Client: The target is Bacillota ribonuclease HII: MFENYEKDYSKMGFKDIVGIDEVGRGTLFGDVVACAIIMPMDLRIEGIKDSKKLTEKKREKLYEIILEEALAVGVGRVDSDTIDKINIRMATHLAMSKAISNLRDRNGDEVTPDILLIDAEKIESEFTQVSIVKGDDKCYSIACASIVAKVYRDRLCKLWAKEYPGYGLERHKGYATKLHREAIKLYGPSDMHRKSFLKNIGDW

My starting nanobody, numbered sequentially, is: EVQLVESGGGLVQTGDSLRLSCAASGSTISPTRMAWFRQAPGKQRELVARVYRSGVTLYADFAKVRFTISRDTAKQTVYLQMSSLRPEDTAVYYCAVTYGRFEYWGQGTQVTVSS

Predicted starting complex, target first:
Amino acid sequence: MFENYEKDYSKMGFKDIVGIDEVGRGTLFGDVVACAIIMPMDLRIEGIKDSKKLTEKKREKLYEIILEEALAVGVGRVDSDTIDKINIRMATHLAMSKAISNLRDRNGDEVTPDILLIDAEKIESEFTQVSIVKGDDKCYSIACASIVAKVYRDRLCKLWAKEYPGYGLERHKGYATKLHREAIKLYGPSDMHRKSFLKNIGDW
Amino acid sequence: EVQLVESGGGLVQTGDSLRLSCAASGSTISPTRMAWFRQAPGKQRELVARVYRSGVTLYADFAKVRFTISRDTAKQTVYLQMSSLRPEDTAVYYCAVTYGRFEYWGQGTQVTVSS
């Protein structure tokens, strides 16, 4: 059950209340992806919950509905090379900052946030922000952002699986499953693998 | 041409239930989404609930607990089951259906809830 973060901040005078979450922080392969989203205040899509608790088919259906109902959406991504250079925590913050800067309403116009509701992170930003522990379980707009980010990145993984066949990316989405680790041992890491995450590959 | 026939409205007492229905005809394709709106005197029309072709539903906060939207695809009909009615639910309830980018509206059905 979601808490009333959006309504509470609206009562305090904030209008453009942005929910933010990321996906792909823990993967061995590819981009970390973040989504920033503004959802209607008084409307709730049924079935929204933590993206990890949804089937892929249900996430895809909800993704389309979320985008149709959203007032504004922005997506940001940071590649594996940058992750290796600046570390995953800073890369995640950068992806979130990019998602915010890419925030566009239904007309394609830029949207300036009044307040950011962020899942468990605090970023460098000029905007007022609130870090919410387990925000994707507690905050409706963060949960919507998590679904958008998850589906967006899963679709990238399907494309990446065609470019880098044999690693199983279409199944494990870049996570360190047994299948993924065995493929890395067999074929070696690709140029999209996060080399900084693979320093202990001999222990696998 | 698309025609929408709403029914089920009327005068009821606080605490009663009503079931609104809206049958769409005049099209060979299934609607992309179907919805109920309401408009109380002197107020703006507001969304009550929507159901997509996929079966996903969306509710306004005031409707989430007491109202249930559903559809019968074979009959091209959308329903609104309203429970525990209150005087503030008094309004004209409108059916809306969407076929791609085209949206069609019913004439509305009056729901009046007395105390």

Where is the site?

Consultant: It spans target residues 41–46, in loop and strand, a helical face within 58–69, and Lys7. All structures and binding effects here are computed, not measured. The starting nanobody has no reliable pose.

Client: Where does Arg50→Asn, Ser54→Asp and Leu58→Lys, in CDR2, land relative to the start?

Consultant: Below it, by prediction. Neither design docks convincingly, so contacts cannot explain why.

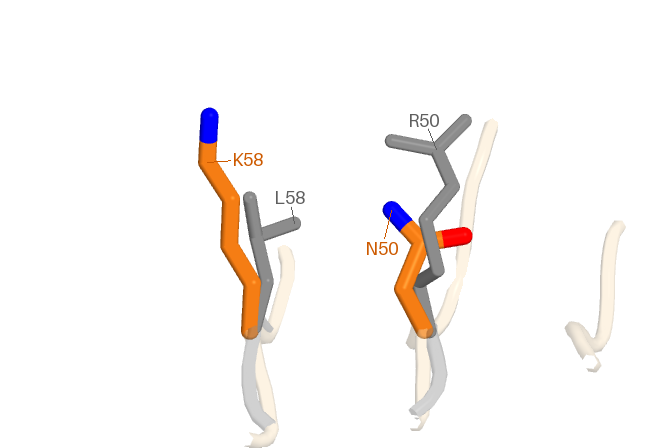
Leu58→Lys and Arg50→Asn, old side chains gray and new orange, with no target residue (otherwise blue) near enough to draw. Only one of the repeated predictions is pictured each time, with dashes for its possible hydrogen bonds; only those that persist from model to model count as bonds in the text.

Client: Your verdict on Thr57→Leu with Tyr59→Ile, also in CDR2?

Consultant: Tighter, as modelled, and this becomes the running best. A pose emerges: Leu57 and Ile59 hydrogen-bond backbone to backbone with target Glu46 and Arg44 respectively, and both rest against Glu46. The replacements may favor strand-like pairing, but their contributions cannot be separated.

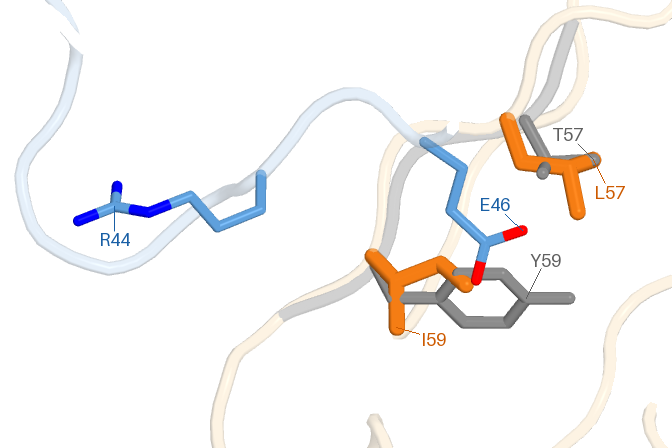
Thr57→Leu and Tyr59→Ile beside target Arg44 and Glu46.

Client: Does Ser54→Tyr with Leu57→Asp strengthen binding?

Consultant: No, predicted binding weakens sharply. Ser54 only grazes target Lys61, while Leu57 pairs with Glu46; the variant has no dependable pose. Aspartate might repel Glu46, or tyrosine might crowd the helix.

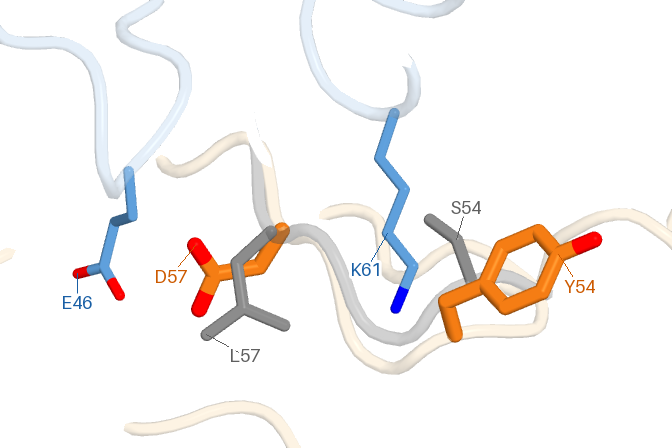
Ser54→Tyr and Leu57→Asp on the earlier pose, with target Glu46 and Lys61.

Client: What is your estimate for Tyr52→Asn with Leu57→Tyr, both in CDR2?

Consultant: It weakens binding greatly, by this estimate. Tyr52 lies against target Ile65 and Glu69 and hydrogen-bonds to the latter. Asparagine may be too short for that, but Leu57's fit against Glu46 is also at stake, and no clear pose remains.

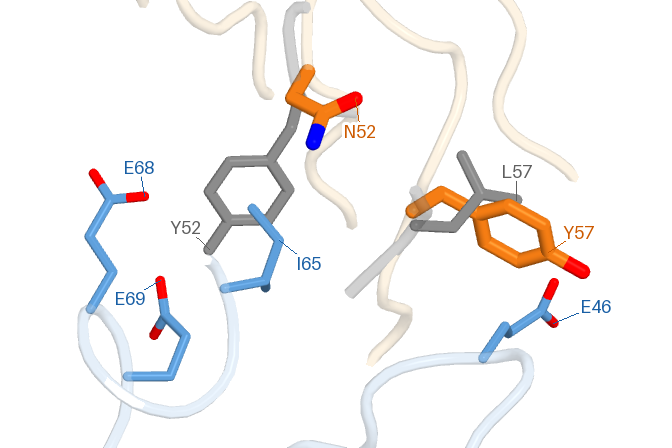
Tyr52→Asn and Leu57→Tyr on the earlier pose, with target Glu46, Ile65, Glu68 and Glu69.

Client: Where does Val56→Ile, in CDR2, land?

Consultant: Above the running best in the predictions, so it stays. Valine touches target Leu62 and Ile65; isoleucine keeps both and reaches Lys61. Its extra carbon probably fills this hydrophobic patch better.

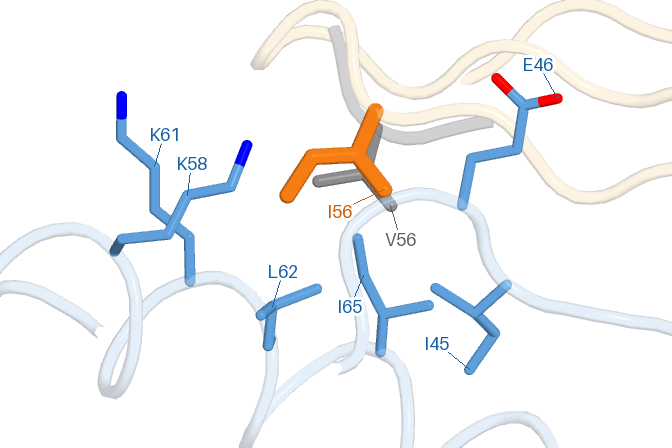
Val56→Ile among target Lys61, Leu62 and Ile65.

Client: Tighter, looser or the same with Tyr52→Phe?

Consultant: Much looser, as computed, with no trustworthy pose. Phenylalanine keeps the ring that meets target Ile65 but lacks the hydroxyl that bonds to Glu69, suggesting that bond is an anchor.

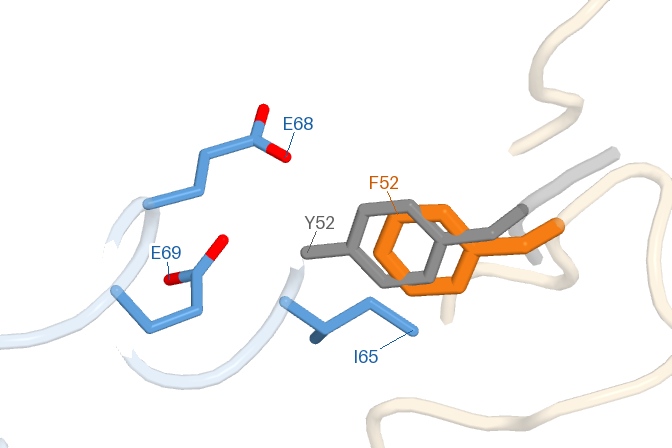
Tyr52→Phe near target Ile65, Glu68 and Glu69.

Client: Does Ile59→Val bring stronger binding?

Consultant: No, predicted binding roughly matches the running best, which keeps Ile59. Valine preserves the backbone bond to target Arg44 and the contact with Glu46, so the extra carbon seems dispensable here.

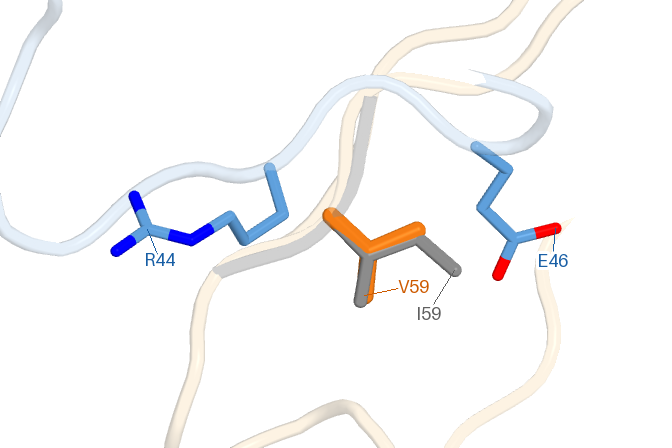
Ile59→Val beside target Arg44 and Glu46.

Client: Would Arg33→Met, in CDR1, strengthen, weaken or preserve binding?

Consultant: Weaken it markedly, by this estimate. Arg33 forms a salt bridge with target Glu68, which neutral methionine cannot, and the pose becomes uncertain. This particular design may depend on that hold on Glu68.

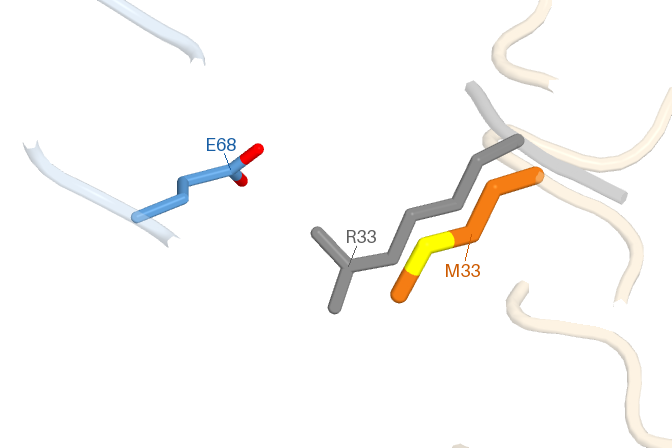
Arg33→Met near target Glu68.

Client: Where does Ser54→Asn fall?

Consultant: It is predicted above the running best and carries forward. Serine just brushes target Lys61 and Ile65. Asparagine nestles against Lys61, with a backbone hydrogen bond there, and also bonds to Glu64. The longer polar side chain plausibly supplies the reach.

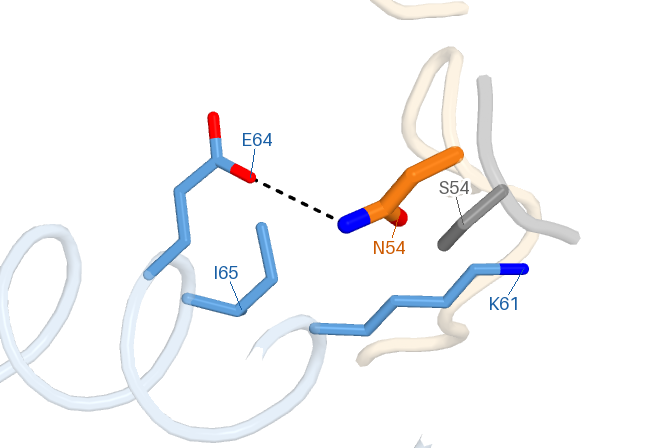
Ser54→Asn with target Lys61, Glu64 and Ile65.

Client: Your verdict on Thr32→His, in CDR1, with Ile59→Tyr?

Consultant: Tighter, as modelled; both stay. Thr32 has no lasting contact, whereas histidine leans on target Glu68 and hydrogen-bonds to it. Tyr59, the original residue, keeps the backbone bond to Arg44 but leaves Glu46. Binder Asn54 gains contact with Ile65, while binder Leu58 loses Arg44 and Ile45. Histidine is a plausible contributor, though it is not isolated.

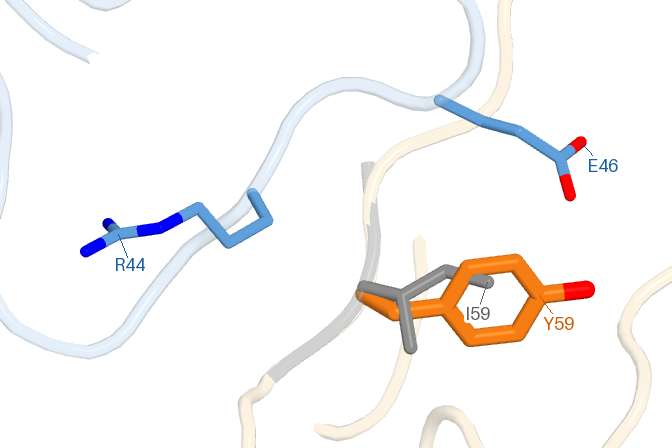
Ile59→Tyr beside target Arg44 and Glu46.

Client: Does Arg33→Tyr, with Thr98→Lys and Glu103→Gln in CDR3, strengthen binding?

Consultant: Yes, stronger binding is predicted, and all three are kept. Yet the salt bridge to target Glu68 disappears, and none of the new residues steadily touches the target. Binder Leu58 regains Arg44 and Ile45, while Tyr52 stops packing against Glu69. These contacts do not clearly explain the gain. Perhaps His32's hold on Glu68 now makes Arg33 expendable.

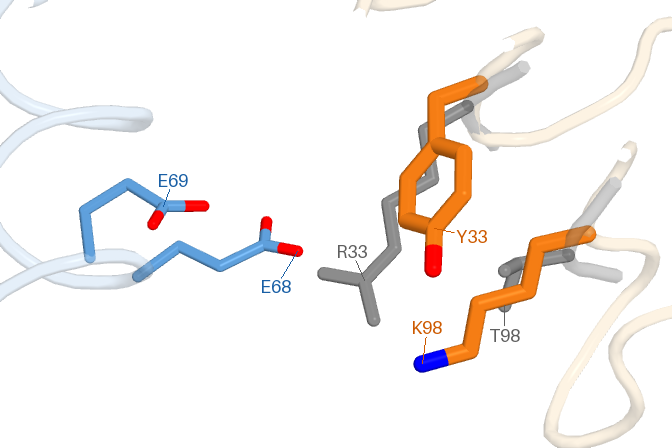
Arg33→Tyr and Thr98→Lys, with target Glu68 and Glu69.

Client: What do you estimate for His32→Lys?

Consultant: It roughly preserves predicted binding, so His32 stays. Lysine still lies against target Glu68 and trades the hydrogen bond for a salt bridge. Either partner apparently suits this carboxylate.

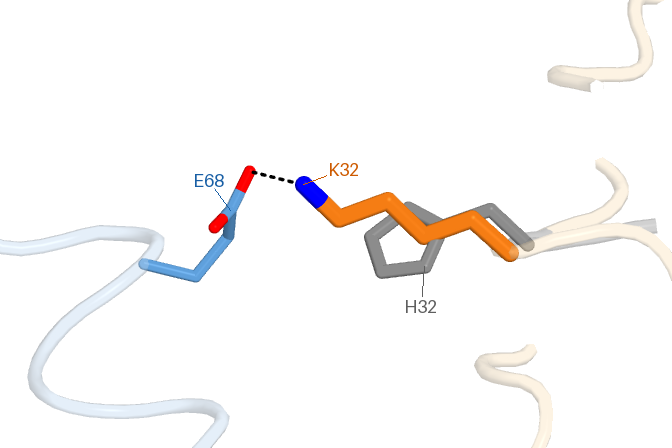
His32→Lys beside target Glu68.

Client: Where does Tyr52→Phe land on the present running best?

Consultant: Far below it, by prediction, with no reliable pose. Tyr52 now sits against target Ile65 and Glu68 and still bonds to Glu69. The contacts added since evidently cannot make up for the missing hydroxyl.

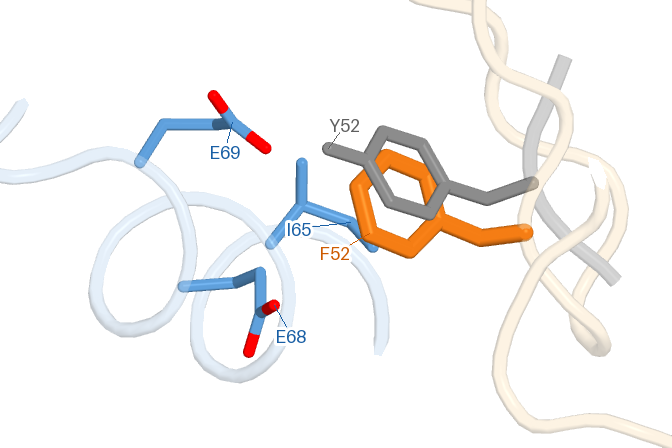
Tyr52→Phe near target Ile65, Glu68 and Glu69.

Client: And your verdict on His32→Tyr, Asn54→Ser and Ile56→Val?

Consultant: Far looser, as computed. Tyr32 retains histidine's contacts with target Glu68, but Ser54 loses the hydrogen bonds to Lys61 and Glu64, Val56 no longer reaches Lys61, and binder Tyr52 slips off Glu68. Undoing two individually favorable replacements is the likeliest cause.

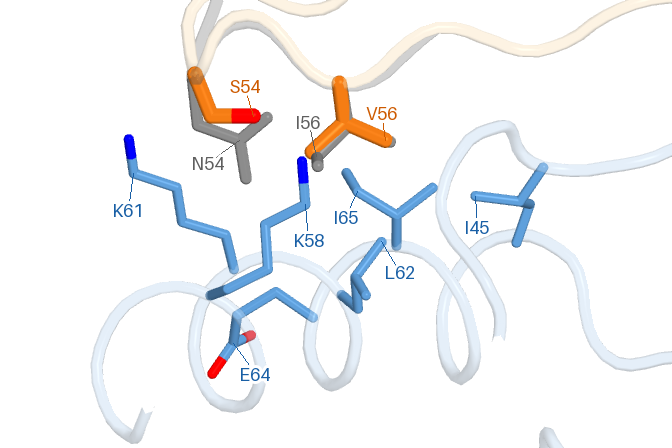
Asn54→Ser and Ile56→Val facing target Lys61, Leu62, Glu64 and Ile65.

Client: Does Arg50→Gly with Leu57→Glu strengthen binding?

Consultant: No, predicted binding drops steeply. Glycine gives up Arg50's salt bridge with target Glu69. Glu57 keeps the backbone bond to Glu46 but loses the packing, and brings like charges close. Binder His32 also loses packing on Glu68, Asn54 its bond to Glu64, and Leu58 its contact with Arg44. Either replacement could be responsible.

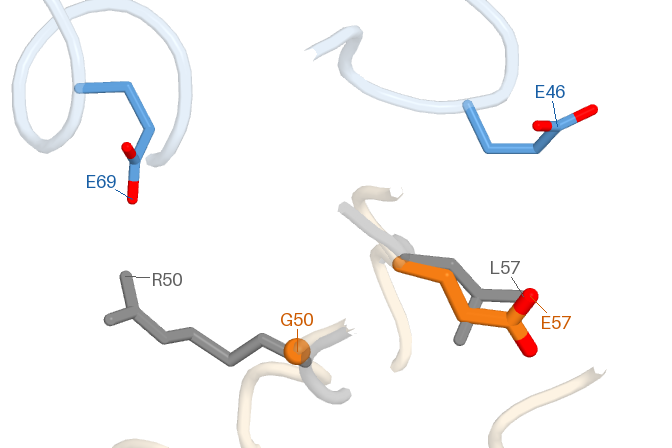
Arg50→Gly and Leu57→Glu with target Glu46 and Glu69.

Client: Which design is best overall?

Consultant: The one combining His32, Tyr33, Asn54, Ile56, Leu57, Lys98 and Gln103, predicted to bind far better than the start, with a confident interface: EVQLVESGGGLVQTGDSLRLSCAASGSTISPHYMAWFRQAPGKQRELVARVYRNGILLYADFAKVRFTISRDTAKQTVYLQMSSLRPEDTAVYYCAVKYGRFQYWGQGTQVTVSS

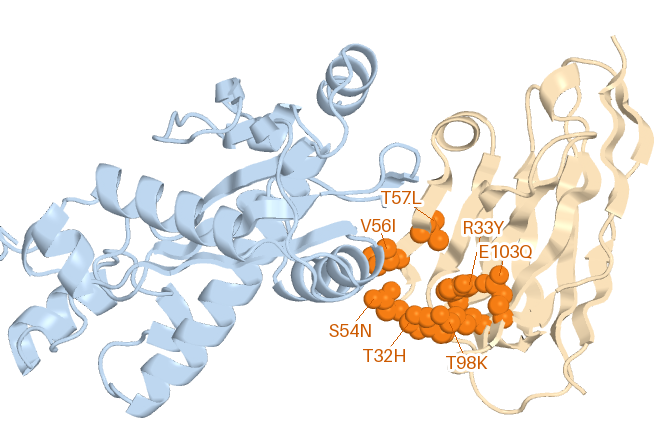
The final complex, target pale blue and binder pale orange, with side chains differing from the start as orange spheres.

Client: What does this target want from a binder?

Consultant: The predictions favor an interface carried by CDR2. Against the target helix, they favor Tyr52 bonding to Glu69, polar Asn54 reaching Lys61 and Glu64, and hydrophobic Ile56 covering Lys61, Leu62 and Ile65. Binder Arg50 adds a salt bridge to Glu69, and histidine or lysine at 32 suits Glu68.

Along the target strand, they favor backbone pairing through Leu57 and position 59, which accepts isoleucine, valine or tyrosine, with Leu58 packed against target residues 43–45. In the framework, binder Leu47 meets target Leu43, and binder Asp61 engages Lys7 and Asp42, though neither is varied here.

The predictions argue against removing Tyr52's hydroxyl, shrinking 54 and 56, or leaving Glu68 without a polar partner. Acidic residues at 57 also look unfavorable, though they appear only alongside other replacements.